# Improving a minibinder against a Streptomyces MDMPI C-terminal domain-containing protein

The target is an MDMPI C-terminal domain-containing protein from Streptomyces, possibly a single domain of it.

Target sequence: MSSAPPDVECWHFLPAPSPLAFWARRQAHETAVHRADAESAHGTAPEELAAAVPRDFAADGVDELLLAFHARAKSKVRTETPRVLRVRATDTDDAVWTVRLSPEPPVAERGGTRDADCEVTGPVAQLYLALWNRLPFPAVTGDTALADLWREKSAIVLS

Starting binder, a 78-residue minibinder: MTRRNLRAYLEYMAEALLALSRSATNPRDRRFYLRSYRRLRRIVDRIERARDDREYEEALYSLKRALWAVYLFLEERQ

Predicted complex (target, then binder):
């Protein structure tokens, strides 16, 4: 009998046990970002770096980064007062995220109707790499200091 | 997470490993990325062809080892 993912419950015996499917997701995105670093080091243009990332995969990567990775207590992306960052893809349906920033860990959700203090928009692959600090944000409106904060503080969390 | 979602992540990861092998400038890194790509592709095939829980679990165990190897290798490059 095959049950997917039965292995999620069976894979607790590692020093950093996470469900295999979640680990595969994490590793897939880590490897993709490493690819971008290697290609950038060889002079590959930003547009070509982004073109190598399929839209569905990029959207999943933004989702993982905002909803899971930075939701953890060790995220350094914080503001002293409540602020709202909006991430909006221009080329992918339903690819909008709203990130609430505060002295607590960021809280993100898909969609959202809050007025945003800052909005970053563009093709989803470019947003994906920009949120990983590998490309500049395509377009930034509103309080650009929030986009700067992301770039400054998000990289410290990566291990 | 479903088998389809797991396969999609592994396929994207495999494509990234292949691209890394083509970008690598030293032979050791190139060999690792290419072997990891091939290993991951074989594991995906085993997962897809598993006929029972035993074969499936063996394939997933191999996957775990392959993911761990890539994780450690990339950690050294950060």
């Amino acid at each position: 009998m095959s049950s997917a993912p039965p292995d999620v419950e069976c894979w607790h015996f590692l020093p950093a046990p996470s469900p295999l499917a979640f680990w595969a997701r994490r590793q897939a995105h880590e490897t993709a970002v490493h690819r971008a670093d290697a290609e950038s080091a060889h002079g590959t243009a930003p547009e070509e770096l982004a073109a190598a990332v399929p839209r569905d995969f990029a959207a999943d990567g933004v989702d993982e980064l905002l909803l899971a990775f930075h939701a953890r207590a060790k995220s350094k992306v914080r503001t002293e007062t409540p602020r709202v960052l909006r991430v909006r893809a221009t080329d992918t349906d339903d690819a909008v995220w709203t990130v609430r920033l505060s002295p607590e860990p960021p809280v993100a959700e898909r969609g959202g109707t809050r007025d945003a203090d800052c909005e970053v928009t563009g093709p989803v692959a470019q947003l994906y790499l920009a949120l990983w600090n590998r490309l500049p944000f395509p377009a930034v409106t509103g309080d650009t200091a929030l986009a700067d904060l992301w770039r400054e503080k998000s990289a410290i969390v990566l291990s | 997470m479903t088998r389809r979602n797991l396969r999609a992540y592994l396929e994207y990861m495999a494509e990234a490993l292949l691209a890394l092998s083509r970008s690598a400038t030293n032979p050791r890194d190139r060999r690792f990325y290419l072997r990891s790509y091939r290993r991951l592709r074989r594991i995906v095939d085993r997962i897809e062809r598993a006929r029972d829980d035993r074969e499936y679990e063996e394939a997933l165990y191999s996957l775990k080892r392959a993911l761990w190897a890539v994780y450690l290798f990339l950690e050294e490059r950060q």

All structures and binding effects here are inferred by computation, not observed in experiments.

## Candidate 1: Y9K/Y56N

Problem. Binder Y9, in helix 1, lies against target R25, A28 and D60 and hydrogen-bonds to R25 and D60. Binder Y56, in helix 3, has no lasting target contact. Is it true that Y9K/Y56N would leave predicted binding unaffected?

Solution. No, binding is predicted to drop, so the starting design remains the current lead. The binder docks differently, with K9 meeting target P5 and W23 and forming a salt bridge to E30, while N56 stays uninvolved. Losing the tyrosine's ring and hydrogen bonds is the likeliest cause.

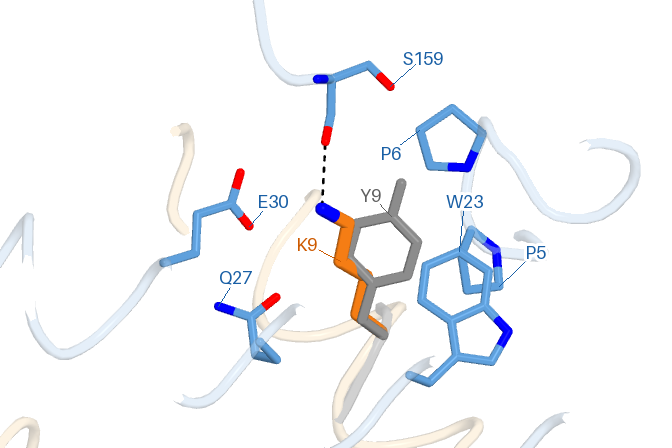
Y9K near target P5, W23 and E30, with the old binder overlaid on the new pose, the old side chain gray, the new one orange and target residues blue. In every panel, a dashed line is a polar contact in that particular model; only those that persist from model to model count as bonds in the text.

## Candidate 2: A16N/V70H

Problem. Binder A16, in helix 1, rests on target T31 and R35, which binder V70 in helix 3 approaches only at T31, grazing it and Q27. Up, down or flat: how does A16N/V70H affect predicted binding?

Solution. Up, and this becomes the current lead. N16 contacts target A32 and hydrogen-bonds to R35, while H70 hydrogen-bonds to T31. The pose adjusts, bringing binder Y9 to target F57 and binder Y12 to the backbone of target A52. Giving polar target groups partners probably helps, though neither replacement can claim the gain alone.

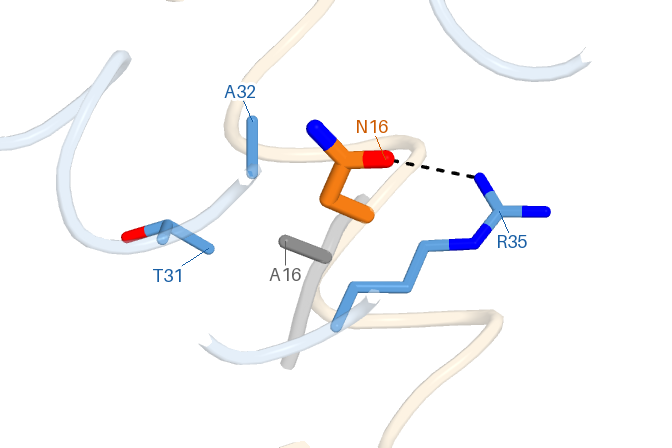
A16N beside target T31, A32 and R35.

## Candidate 3: M13F/A19N/L20Y/H70Q

Problem. Binder M13 covers target Q27, A28 and T31. Binder A19 meets target R35, binder L20 meets target H34 and R35, and binder H70 bonds to target T31. Is M13F/A19N/L20Y/H70Q expected to weaken or strengthen the grip?

Solution. It is predicted to weaken it greatly, and the current lead stays. No reliable binding pose emerges. Rigid rings at binder positions 13 and 20 may fit poorly against the target helix, but the four effects cannot be separated.

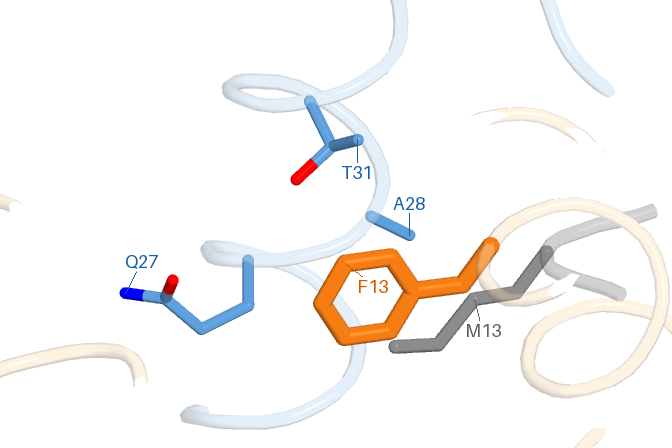
M13F with target Q27, A28 and T31.

## Candidate 4: Y9E/M13A/L20Q/Y71Q

Problem. Binder Y9 engages target R25, A28, F57 and D60. Binder M13 and L20 line the target helix from Q27 to R35, and binder Y71 leans on target W23. Is predicted binding preserved in Y9E/M13A/L20Q/Y71Q?

Solution. No, it is sharply reduced, and the candidate is dropped. Its placement is too uncertain to assign contacts. Plausibly, too much nonpolar surface disappears at once, and glutamate may be unwelcome near target D60.

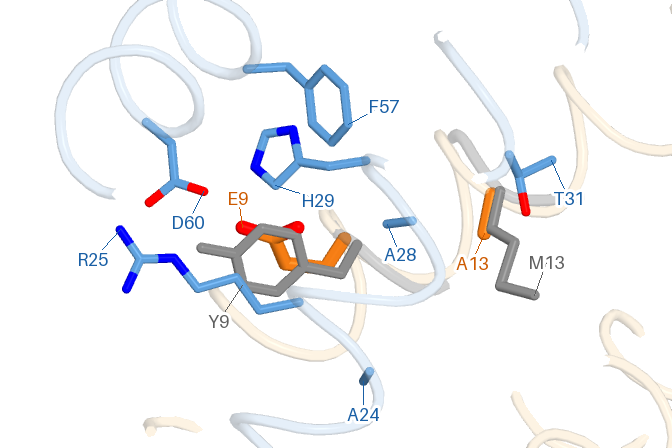
Y9E and M13A overlaid on the earlier design's pose, near target R25, A28, T31, F57 and D60.

## Candidate 5: N16K/L63Y

Problem. Binder N16 touches target A32 and hydrogen-bonds to R35. Binder L63, in helix 3, sits against target L20. What is the likely effect of N16K/L63Y?

Solution. Likely a large loss in binding, so the current lead is kept. The complex has no dependable modelled arrangement. Lysine cannot accept a hydrogen bond from target R35 and would repel its charge, although the bulkier Y63 could also be responsible.

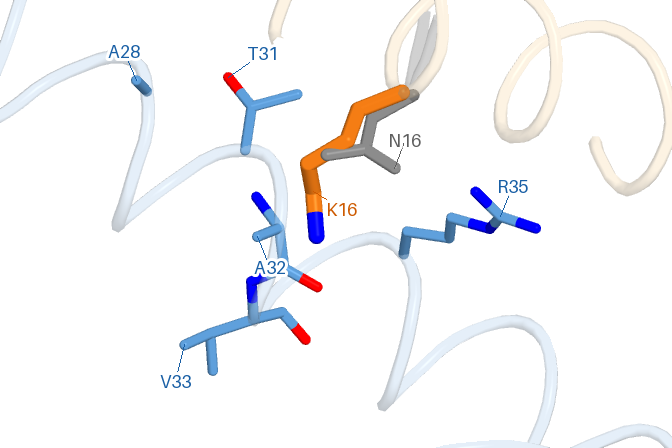
N16K overlaid on the earlier design's pose, near target T31, A32 and R35.

## Candidate 6: L20R/K64Y

Problem. Binder L20 lies against target H34 and R35, while binder K64, in helix 3, contacts the target's own L20. Is L20R/K64Y predicted to be beneficial, detrimental or neutral?

Solution. Strongly detrimental in the prediction, and it is discarded. The binder adopts another pose, in which R20 has no stable partner and Y64 reaches target A21 and hydrogen-bonds to R25. An arginine facing target R35 may drive this rearrangement.

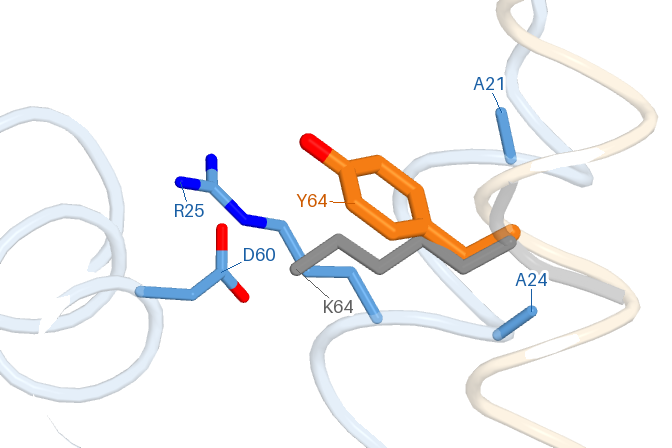
K64Y near target A21, A24, R25 and D60, with the old binder overlaid on the new pose.

## Candidate 7: N16Q/W68Y

Problem. Binder N16 contacts target A32 and R35, and binder W68, in helix 3, rests on target W23. Would N16Q/W68Y leave predicted binding unaffected?

Solution. Yes, essentially, and the current lead stands. Q16 touches target T31 and keeps the hydrogen bond to R35, suggesting that either amide serves. Y68 only skims target W23 and binder Y12 loses its bond to target A52, at no evident net cost.

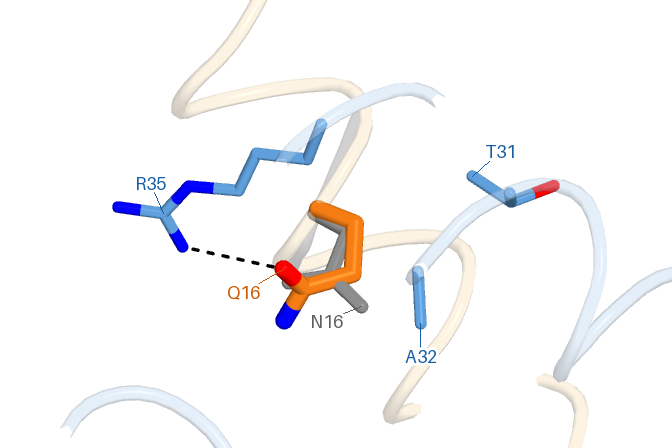
N16Q near target T31, A32 and R35, with the old binder overlaid on the new pose.

## Candidate 8: A8Y/Y12N

Problem. In helix 1, binder A8 makes no consistent contact, while Y12 touches target P54 and F57 and bonds to the A52 backbone. Does A8Y/Y12N send predicted binding up, down or leave it flat?

Solution. Up, giving a new current lead. Y8 settles against target D56 and F57, hydrogen-bonding to D56 and the F57 backbone. N12 retains only target F57, and binder N16 gains target T31 as the pose moves. The new tyrosine probably outweighs what position 12 gives up, though the two are not tested apart.

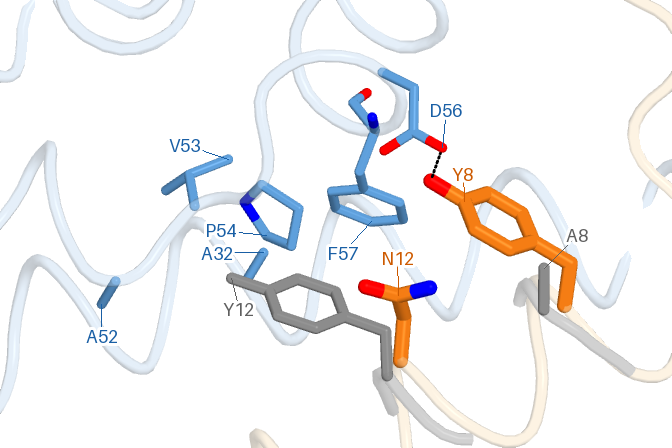
A8Y and Y12N with target A52, P54, D56 and F57.

## Candidate 9: M1R/N12D/M13L/E15K

Problem. Binder M1, ahead of helix 1, touches target R25. Binder N12 meets target F57, binder M13 spans target Q27, A28 and T31, and binder E15 brushes target R35. Should M1R/N12D/M13L/E15K weaken or strengthen the predicted grip?

Solution. It weakens the predicted grip and is set aside. R1 loses contact, L13 no longer reaches target Q27, and D12 stays by target F57. K15 puts a positive charge near target R35, so repulsion may add to the lost contacts.

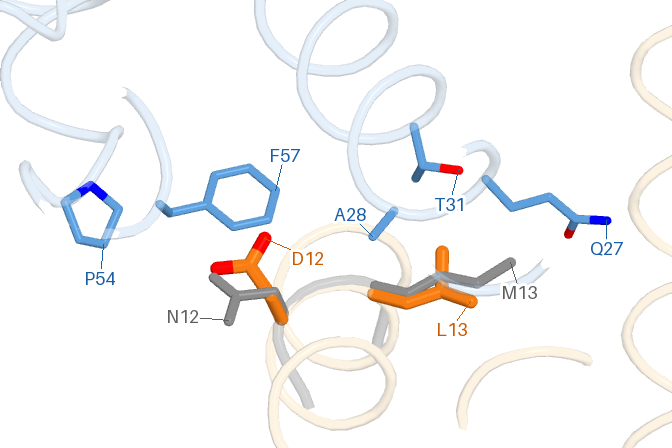
M13L and N12D near target Q27, A28, T31 and F57, with the old binder overlaid on the new pose.

## Candidate 10: N5S/K64M

Problem. Binder N5, in helix 1, has no regular target partner, and binder K64 now only grazes target L20. Is predicted binding preserved in N5S/K64M?

Solution. Yes, essentially preserved, with no change of lead. S5 stays uninvolved and M64 finds target W11. Methionine suits an aromatic neighbour, but this contact apparently adds little.

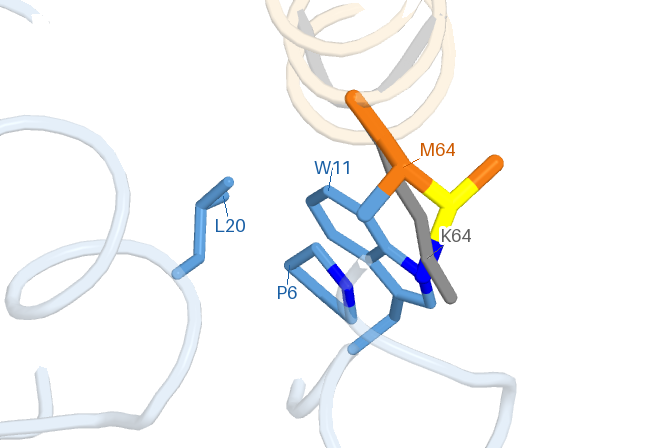
K64M near target P6, W11 and L20, with the old binder overlaid on the new pose.

## Candidate 11: L6M/L67A

Problem. Binder L6, in helix 1, skims target A21 and A24. Binder L67, in helix 3, contacts target W23, A24 and Q27. What is L6M/L67A likely to do?

Solution. Likely no real change in binding, so the current lead holds. M6 sits more fully on both target alanines, while A67 keeps only target W23. As the pose slides, binder M13 and H70 gain target W23, but H70 loses its bond to target T31 and binder Y71 and L74 lose contacts. Gains and losses seem to cancel.

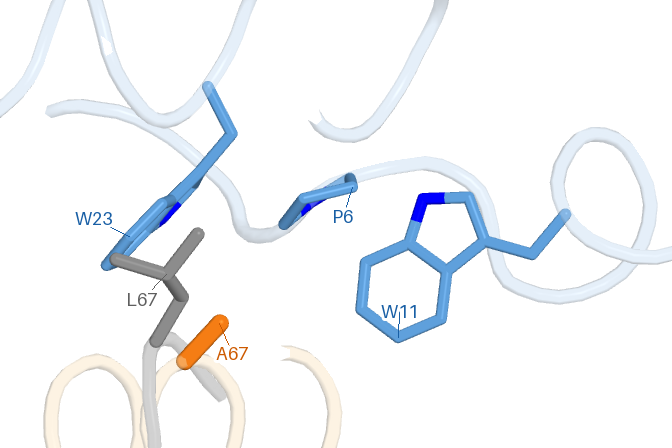
L67A near target P6, W11 and W23, with the old binder overlaid on the new pose.

## Candidate 12: L6I/T25S

Problem. Binder L6 lightly touches target A21 and A24, as binder loop residue T25 does target H42. Which label fits the prediction for L6I/T25S: beneficial, detrimental or neutral?

Solution. Neutral, and neither replacement is kept. I6 contacts target L20, A21 and A24, while S25 drifts from the target. As with methionine, fuller contact at position 6 brings no net predicted gain.

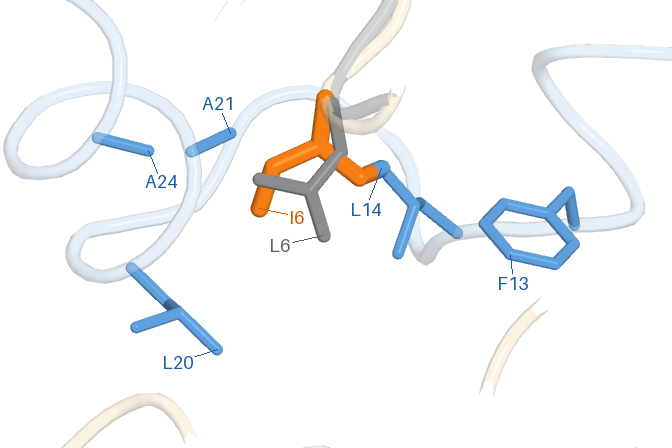
L6I near target L20, A21 and A24, with the old binder overlaid on the new pose.

## Candidate 13: R4F/Y71V

Problem. Binder R4, in helix 1, touches target D60 and hydrogen-bonds to the D56 backbone. Binder Y71 leans on target W23. Is it true that R4F/Y71V would leave predicted binding unaffected?

Solution. Yes, essentially unaffected, so the current lead remains. In a shifted pose, F4 lies against target A21 and R25, and V71 against target W23 and Q27. New nonpolar contacts may offset the lost polar one.

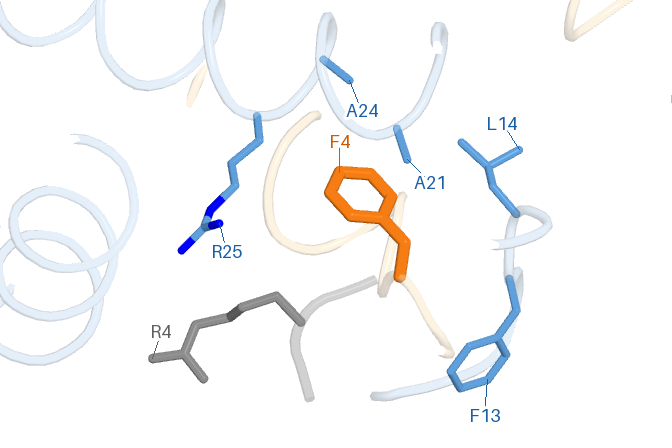
R4F near target A21, A24 and R25, with the old binder overlaid on the new pose.

## Candidate 14: L60E/L74Q

Problem. In helix 3, binder L60 contacts target L20 and binder L74 contacts target H34. Up, down or flat: where does predicted binding go with L60E/L74Q?

Solution. Flat, and the current lead is retained. E60 and Q74 keep the same partners, though binder Y71 leaves target W23. These sites may be exposed enough for a long polar side chain to stand in for leucine.

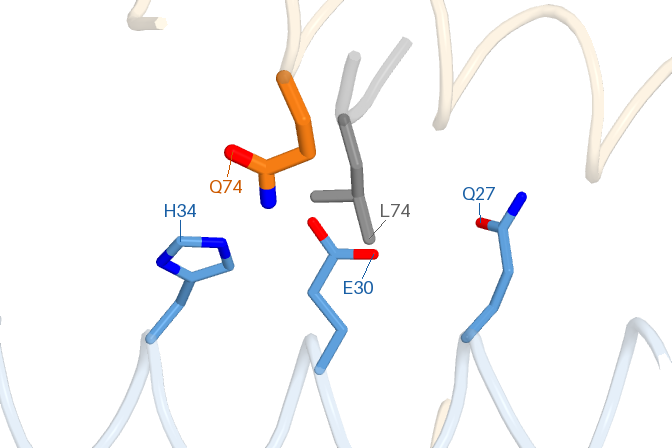
L74Q with target Q27, E30 and H34.

## Candidate 15: R7V/Y9I/N12I/S23L

Problem. Along helix 1, binder R7 has no settled contact, and binder Y9 touches target R25 and A28 and bonds to D60. Binder N12 meets target F57, and binder S23 makes a backbone hydrogen bond with target H42. Is R7V/Y9I/N12I/S23L expected to weaken or strengthen the grip?

Solution. It is predicted to strengthen it, and becomes the current lead. I9 and I12 both contact target F57. L23 keeps the backbone bond and adds contact with target A38, E39 and H42, while V7 stays uninvolved. Better nonpolar coverage probably outweighs losing Y9's contacts and binder Y8's bond to target D56, but no single replacement is isolated.

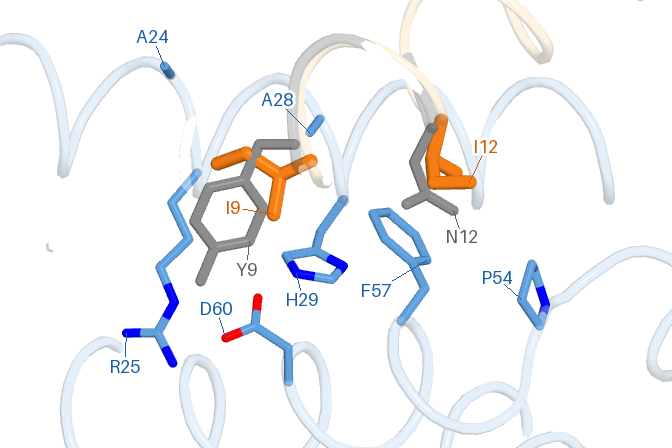
Y9I and N12I with target R25, A28, F57 and D60.

## Candidate 16: K64R/Q78R

Problem. Binder K64 contacts target L20, and the binder's terminal Q78 brushes target S159. Is predicted binding preserved in K64R/Q78R?

Solution. Yes, essentially preserved, and the current lead is unchanged. R64 adds target W11, binder Y71 gains target P5, and R78 merely skims target V157, L158 and S159. These contacts appear too peripheral to matter.

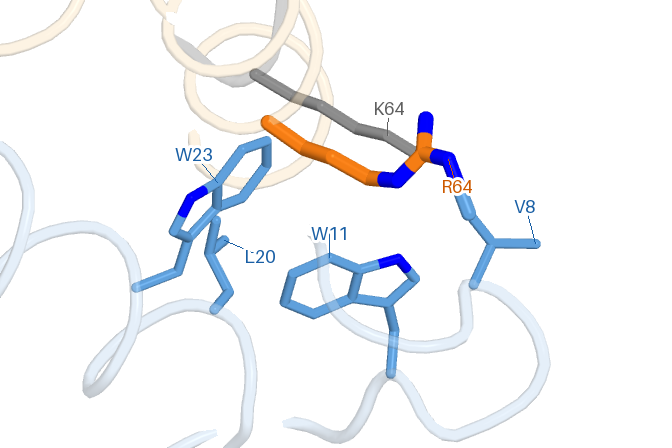
K64R with target V8, W11, L20 and W23.

## Candidate 17: L10F/L20I/L60I/H70F

Problem. Binder L10, in helix 1, grazes target A24, and binder L20 lies against target H34 and R35. Binder L60 meets target L20, while binder H70 now only brushes target Q27 and T31. What is the likely effect of L10F/L20I/L60I/H70F?

Solution. Likely a loss in binding, so the current lead stays. F10 presses closer to target A24 and the other three keep their partners. However, the pose shifts, and binder L63, L67 and W68 lose target L20, Q27 and W23 respectively. Altered side-chain shapes may unseat helix 3, but the contacts do not reveal which replacement is responsible.

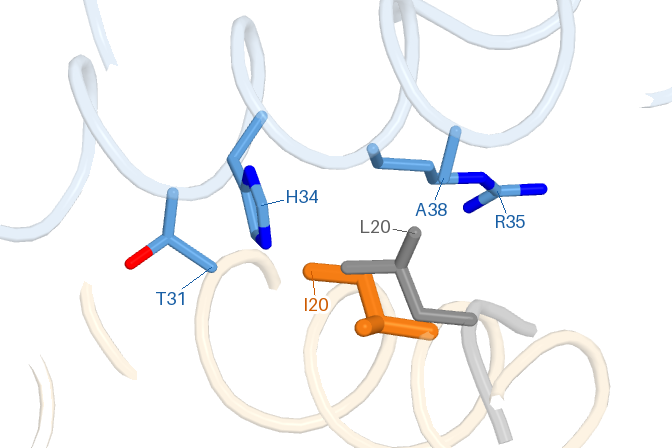
L20I with target T31, H34, R35 and A38.

## What the predictions favor

The best design is candidate 15, carrying R7V/A8Y/Y9I/N12I/A16N/S23L/V70H, where position 12 is tyrosine in the starting binder. It is predicted to bind far better than the start, with a confidently modelled interface.

Final binder: MTRRNLVYILEIMAENLLALSRLATNPRDRRFYLRSYRRLRRIVDRIERARDDREYEEALYSLKRALWAHYLFLEERQ

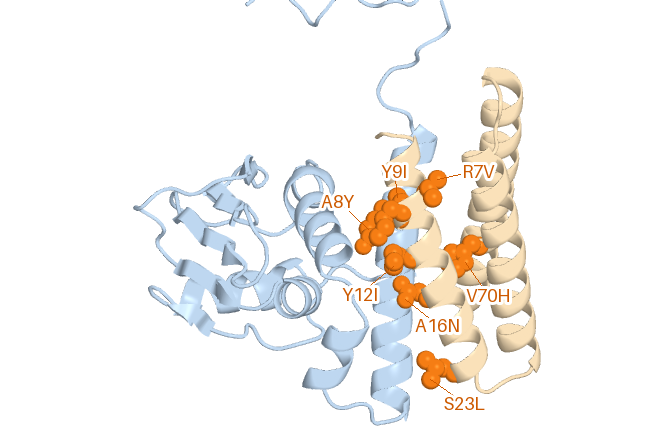
The final complex, with the target pale blue, the binder pale orange and side chains that differ from the start as orange spheres.

Binder helix 1 appears to carry the interface. The predictions favor tyrosine at binder position 8 and isoleucines at 9 and 12 around target F57, a neutral amide at 16 to hydrogen-bond with target R35, and leucine at 23 against target A38, E39 and H42. They also favor keeping binder M13 over target Q27, A28 and T31, and binder L20 against target H34 and R35. Every candidate replacing either fares worse, though always alongside other replacements.

Helix 3 covers target L20, W23, A24 and Q27 with largely nonpolar contacts and is more forgiving, tolerating some replacements at binder positions 60, 64, 67, 68, 71 and 74 without predicted gain.

The predictions argue against positive charges at binder positions 15, 16 and 20 near target R35, charged residues at position 9, and stripping several nonpolar contacts at once.